# A minibinder against a putative pterin-4-alpha-carbinolamine dehydratase

The target was a putative pterin-4-alpha-carbinolamine dehydratase from Sphingomonadales.

Target sequence: MVERLSELDRDEALDGLTEWDWDESRDAISRRFVFADFNEAFGFMTRVALLAEKADHHPEWSNVWNRVDIVLTTHDAGGLSARDIDMAEAIDALVG

Starting binder sequence: DKFSDDEIVDIYAEDAEELAEELEEAIEEGAKRFVIHPSSSEHLLEALQASGRFAASNPDLEIIYKFLN

Predicted complex (target, then binder):
């Protein structure tokens, strides 16, 4: 069973994820990625899909041409869990 | 067209060929916004394969990937 982060642990984790916005109403984090073109966006999405498969943890996400919006939360935890934090860090590493 | 710009078409097809056929038909009928519901990592990768060629040639499409669990 995956546990929802305490307020303290959440706040500490988010201090390290400065590019991600926290949505209090869903207890989710989100980040918008904009690429030069669709080719770059598609490559990024493929890499994220492989990260999600490996972690068995999938973001909610959307794509409009060169833009990818990613939302992370853990349904079984009722909000953010360590799995979301780990995924956000792995995704950030893909873009540098 | 059969769809307005703000209508969302939900697609539940699980393999790339069926998903591509549903996307193509809906796009021809004017749909611009899609939600694809992968049920596993394998289905997500197939969904990316099927939708990518349409997204590449139709820059106004919005494709949402919503994993059910």
């Amino acid at each position: 069973m995956v546990e929802r982060l305490s307020e303290l642990d959440r706040d500490e984790a988010l201090d390290g994820l400065t590019e991600w916005d926290w949505d209090e109403s869903r207890d989710a984090i989100s980040r918008r990625f904009v690429f030069a073109d669709f080719n770059e966006a598609f490559g990024f999405m493929t890499r994220v899909a492989l990260l999600a498969e490996k972690a068995d943890h999938h973001p909610e996400w959307s794509n409009v041409w060169n833009r990818v919006d990613i939302v992370l939360t853990t349904h079984d935890a009722g909000g953010l869990s360590a799995r979301d934090i780990d995924m956000a860090e792995a995704i950030d590493a893909l873009v540098g | 067209d059969k769809f307005s710009d703000d209508e969302i078409v939900d697609i539940y097809a699980e393999d790339a060929e069926e998903l591509a056929e549903e996307l193509e038909e809906a796009i021809e009928e004017g749909a611009k916004r899609f939600v694809i519901h992968p049920s596993s990592s394998e289905h997500l990768l197939e969904a990316l394969q099927a939708s990518g060629r349409f997204a590449a040639s139709n820059p106004d499409l919005e494709i949402i990937y919503k994993f059910l669990n």

All structures and outcomes here were computed rather than measured.

## The binder's loop, second helix and third strand

Trial 1 changed binder proline 59 to valine, at a loop position that rested against target Trp65. With this mutation, predicted binding came out far weaker than for the starting design. No reliable binding arrangement emerged, perhaps because proline's rigid ring had helped shape the loop.

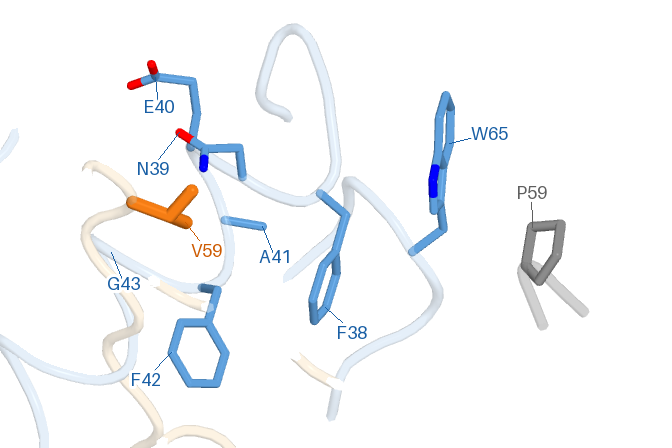
Proline 59 (gray) to valine (orange), overlaid on the earlier pose, with target residues including Phe38 and Trp65 in blue. Throughout, dashed lines are the polar contacts of just the one model drawn; only those that persist from model to model count as bonds in the text.

Trial 2 changed binder alanine 56 to phenylalanine, where the second helix met target Phe38. Versus the starting design, the variant was predicted to be the weaker binder. Its placement was uncertain, and the site may have lacked room for a ring.

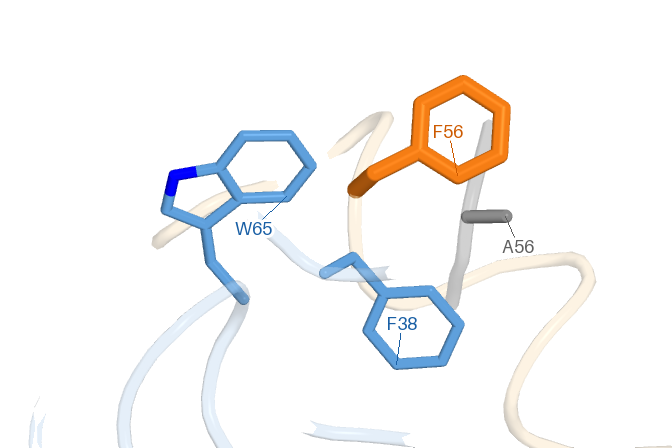
Alanine 56 to phenylalanine, with target Phe38 and Trp65.

Trial 3 combined binder serine 41 to threonine with proline 59 to lysine. The helical serine had touched target Glu53 and hydrogen-bonded to target His58, while the proline had met target Trp65. The prediction was a large regression from the starting design. No dependable complex was modelled, and neither mutation could be blamed alone.

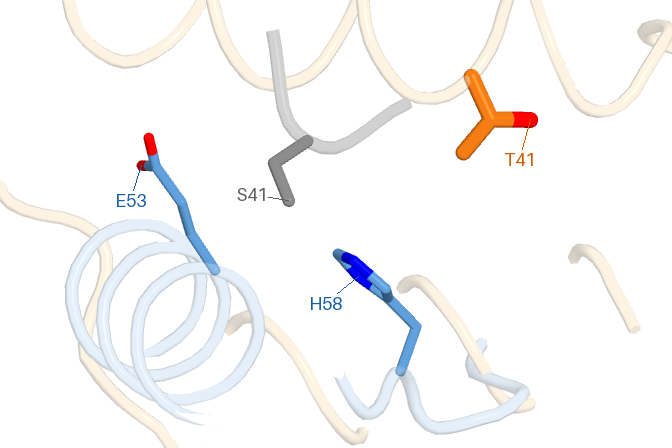
Serine 41 to threonine, overlaid on the earlier pose, with target Glu53 and His58.

Trial 4 changed binder isoleucine 63 to threonine, where the third strand made a backbone-to-backbone hydrogen bond with target Asn63. When threonine was introduced, the computed verdict was impaired binding. The binder's position became uncertain. Threonine can make the same backbone bond, so the loss of hydrophobic bulk may have mattered.

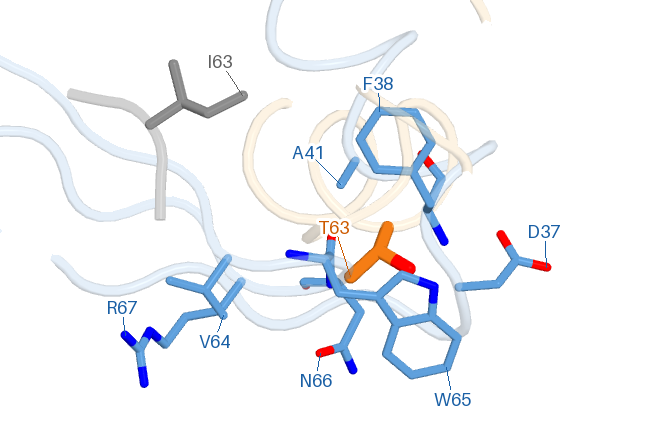
Isoleucine 63 to threonine, overlaid on the earlier pose, near target Phe38, Val64 and Trp65.

Trial 5 changed binder tyrosine 65 to valine. This strand residue had both lain against target Trp61 and formed a backbone hydrogen bond with it. With valine, predicted binding fell far below that of the starting design. No convincing arrangement remained, suggesting that a short side chain could not replace the broad aromatic surface.

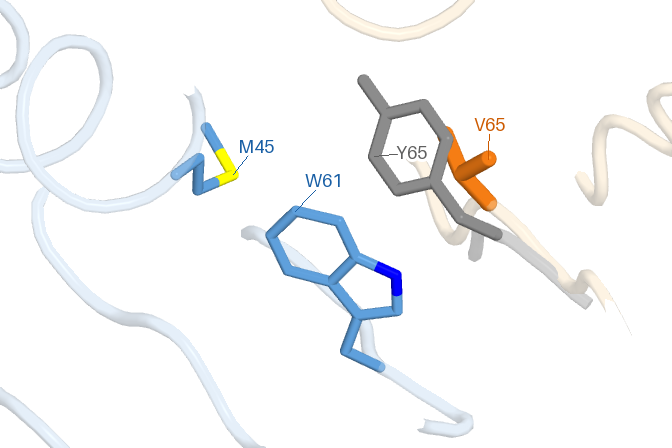
Tyrosine 65 to valine, overlaid on the earlier pose, with target Met45 and Trp61.

Trial 6 paired binder alanine 56 to tryptophan with leucine 61 to serine. The alanine had contacted target Phe38, and the loop leucine had grazed target Asn63, Val64 and Trp65. Versus the starting design, this variant was expected to bind far more weakly. It could not be placed reliably. Crowding at position 56 would fit trial 2, although the serine might also have contributed.

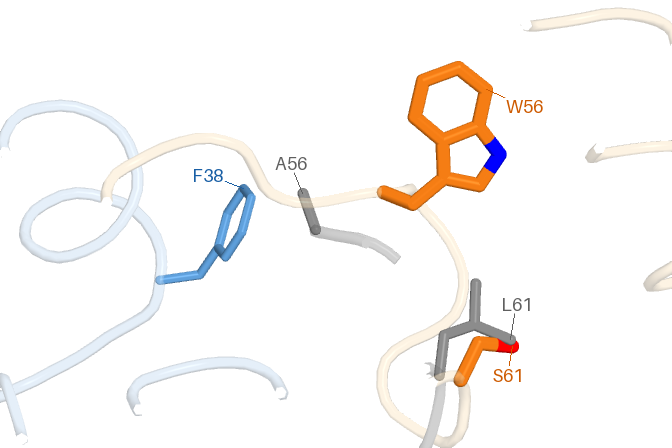
Alanine 56 to tryptophan and leucine 61 to serine, overlaid on the earlier pose, with target Phe38.

Trial 7 combined binder leucine 61 to serine with isoleucine 63 to asparagine. The leucine had skimmed target residues 63 to 65, and the isoleucine's backbone had bonded to target Asn63. The modelled result was a large setback, leaving the starting design as the best design so far. The interface was unresolved, though replacing two hydrophobic residues with polar ones may have loosened the binder's own fold.

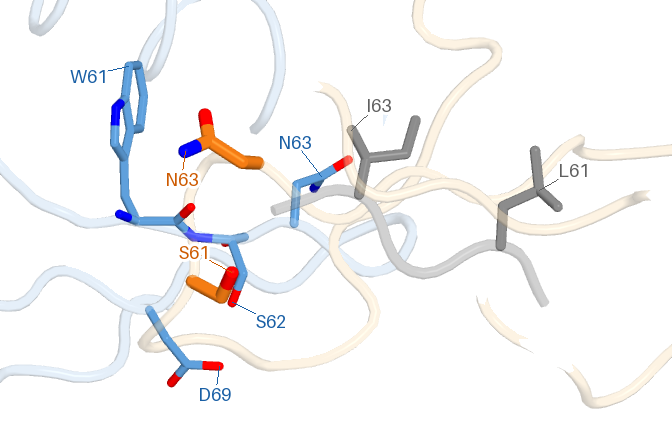
Leucine 61 to serine and isoleucine 63 to asparagine, overlaid on the earlier pose, near target Trp61, Ser62 and Asn63.

Trial 8 changed binder isoleucine 64 to glutamate, at a strand position touching target Ser62. Once glutamate was introduced, predicted binding improved, and the mutation was carried forward. Glu64 still touched that serine. Binder Asn69 gained contacts with target His57 and His58, including a hydrogen bond to the latter's backbone, while binder Ser41 lost contact with target Glu53. A polar neighbor may have suited the target serine better, or the benefit may have been indirect.

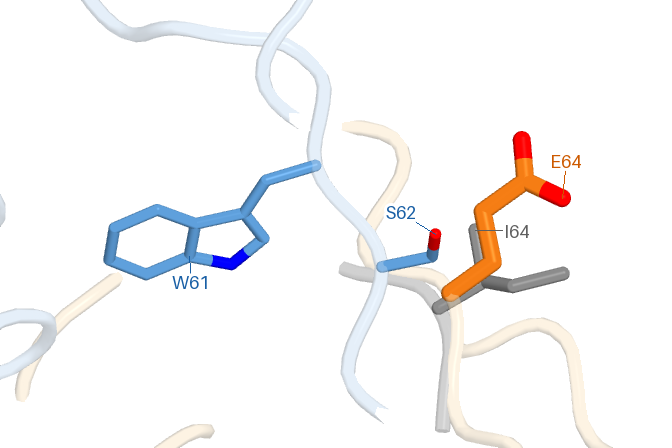
Isoleucine 64 to glutamate, with target Trp61 and Ser62.

## The target's hydrophobic side chains

Trial 9 changed binder leucine 48 to alanine, where the second helix nestled against target Phe42, Met45 and Trp61. With alanine, computed binding came out far weaker than for the best design so far. No trustworthy placement was found, plausibly because a methyl group could not fill this hydrophobic site.

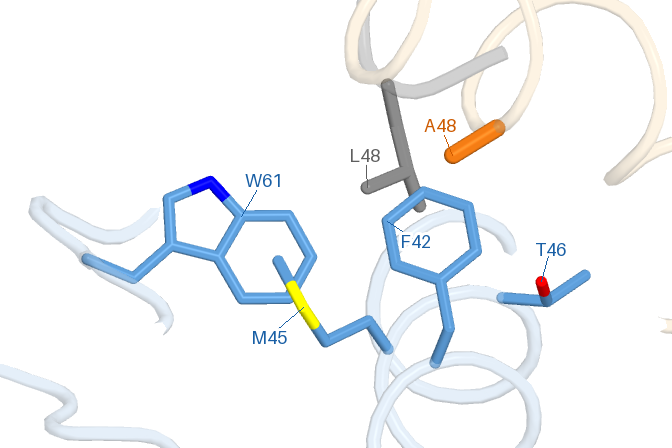
Leucine 48 to alanine, with target Phe42, Met45, Thr46 and Trp61.

Trial 10 changed binder proline 59 to phenylalanine, at the loop's contact with target Trp65. Versus the best design so far, the variant was predicted to bind more weakly. Phe59 kept that contact, binder Ser41 gained contacts with target Glu53 and His58, and binder Leu45 reached target Leu50. These gains did not explain the decline, which again hinted that proline's backbone constraint mattered.

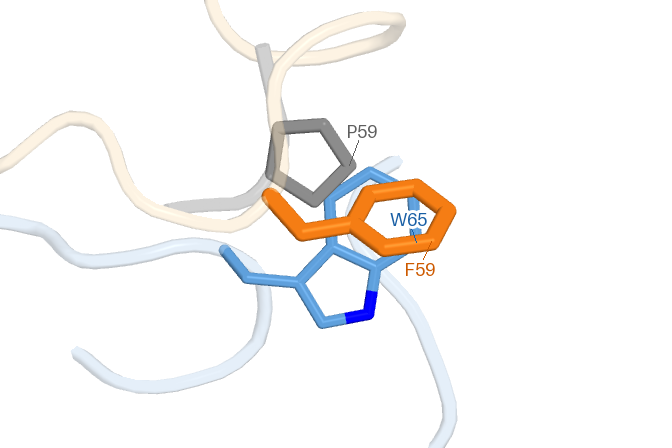
Proline 59 to phenylalanine, with target Trp65.

Trial 11 changed binder glutamate 62 to glutamine, at a strand position lying against target Val64. The prediction was a regression from the best design so far. Gln62 retained the contact, and binder Ser41 and Leu45 made the same gains as in trial 10. The negative charge may have been useful, but the contacts did not show why.

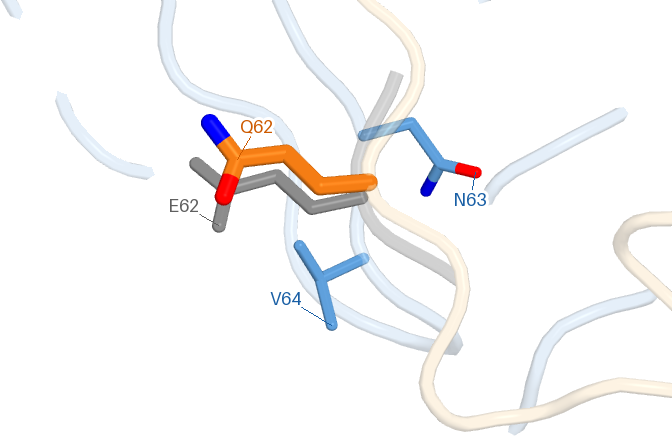
Glutamate 62 to glutamine, with target Asn63 and Val64.

## The target's helical face and His58 loop

Trial 12 combined binder leucine 45 to arginine with phenylalanine 67 to serine. The helical leucine had touched target Ala49, and the strand phenylalanine target His58. When both were introduced, the computed verdict was impaired binding. Arg45 formed a salt bridge with target Glu53, while Ser67 hydrogen-bonded to the target's His58 backbone and touched its Glu60. Binder Ser41 and Leu68 also gained contacts. The new polar interactions may not have repaid the lost hydrophobic packing, though the two mutations' effects were not separated.

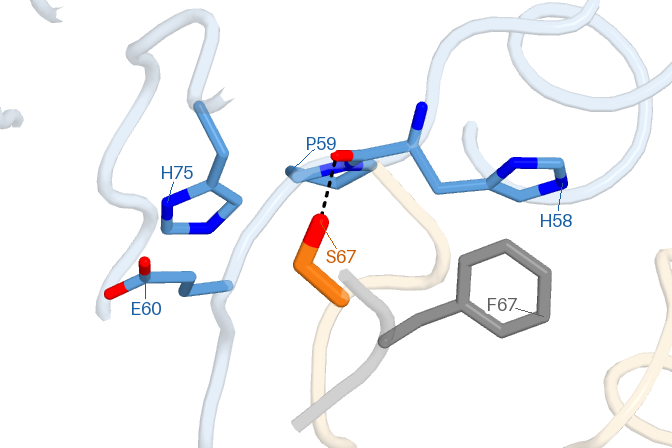
Phenylalanine 67 to serine, with target His58, Pro59, Glu60 and His75.

Trial 13 paired binder proline 38 to tyrosine with leucine 45 to phenylalanine. The proline, in the second strand, had made no consistent target contact, and the leucine had met target Ala49. With both mutations, predicted binding came out far stronger than for the best design so far, and both were kept.

Binder Tyr38 lay against target His58 and hydrogen-bonded to it and to target Trp61, while binder Phe45 covered target Ala49 and Leu50. Binder Ser41 regained target Glu53, although binder Leu48 lost target Met45 and Trp61, and binder Glu64 lost target Ser62. Together, the two rings probably reached surface that the smaller residues had covered poorly.

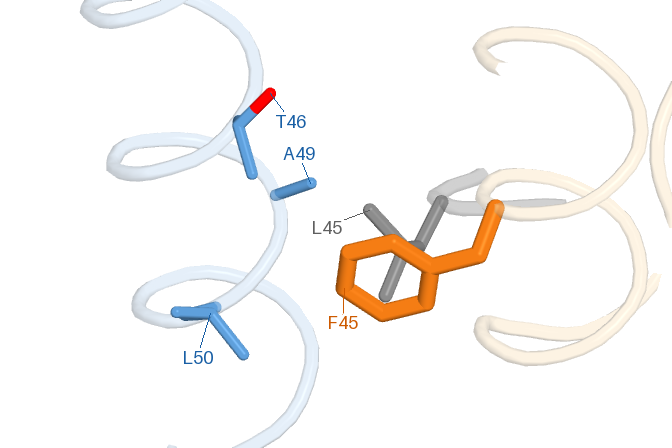
Leucine 45 to phenylalanine, with target Thr46, Ala49 and Leu50.

Trial 14 changed binder histidine 37 to asparagine, at a second-strand position without lasting target contact. Versus the best design so far, the variant was predicted to be the stronger binder, and it was carried forward. Asn37 did not engage the target consistently either, so the contacts left this gain unexplained.

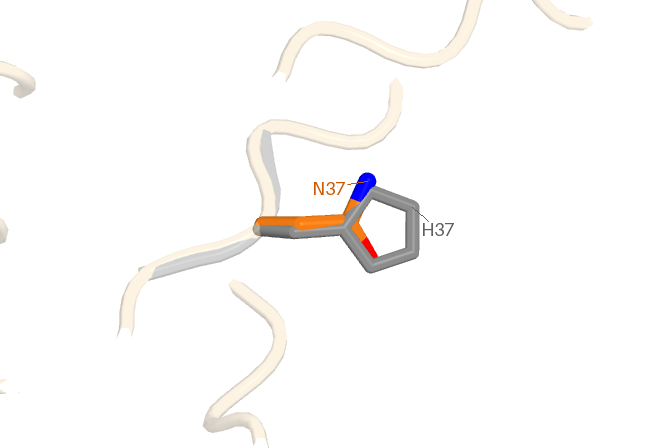
Histidine 37 to asparagine, with no target residue near enough to draw.

Trial 15 changed binder glycine 52 to isoleucine, where the second helix only brushed target Phe38 and Phe42. The modelled result was a large regression from the best design so far. Ile52 pressed against both rings, but binder Tyr38 lost its hydrogen bond to target Trp61. The added bulk may have wedged the helix outward and disturbed the fit elsewhere.

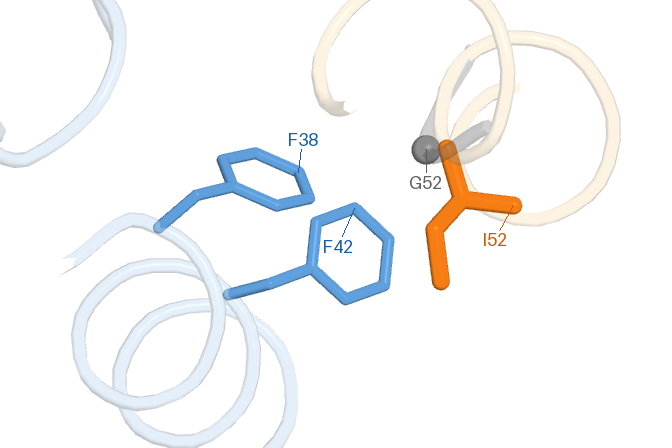
Glycine 52 to isoleucine, with target Phe38 and Phe42.

Trial 16 changed binder phenylalanine 45 to leucine, replacing the ring that covered target Ala49 and Leu50. When leucine was restored, predicted binding weakened, so phenylalanine stayed. Leu45 only grazed target Ala49. This single reversal suggested that the ring's reach had contributed in trial 13, while binder Tyr38 was never tested alone.

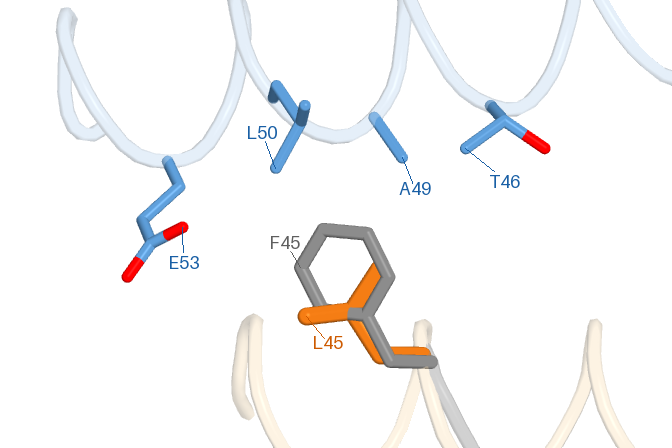
Phenylalanine 45 to leucine, with target Thr46, Ala49, Leu50 and Glu53.

## The whole interface

The best design overall came from trial 14 and was predicted, with a confidently modelled interface, to bind far better than the start. It carried histidine 37 to asparagine, proline 38 to tyrosine, leucine 45 to phenylalanine and isoleucine 64 to glutamate.

Final binder sequence: DKFSDDEIVDIYAEDAEELAEELEEAIEEGAKRFVINYSSSEHLFEALQASGRFAASNPDLEIEYKFLN

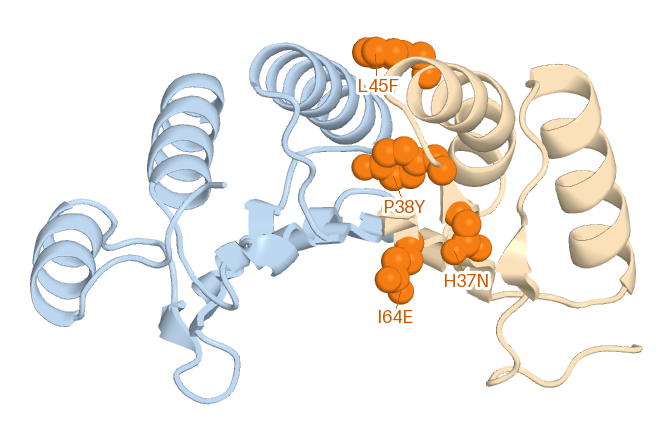
The final complex, with the target pale blue, the binder pale orange and the mutated side chains as orange spheres.

Along the binder's second helix, the predictions favored large hydrophobic side chains at two sites: Phe45 against target Ala49 and Leu50, and Leu48 against target Phe42. Near target Phe38, they preferred the binder's small Gly52 and Ala56. Around target His58 and Trp61, the favored design placed the binder's aromatic Tyr38, Tyr65 and Phe67, alongside its hydrogen-bonding Ser41 and untested Leu44.

The predictions also favored a third strand paired with the target's backbone through binder Ile63 and Tyr65, with glutamates at binder positions 62 and 64, proline at 59 and asparagine at 37. They argued against adding bulk at binder positions 52 and 56, trimming 48 or 65, and trading hydrophobic residues for polar ones at 63 or at 45 and 67 together, even when new contacts appeared.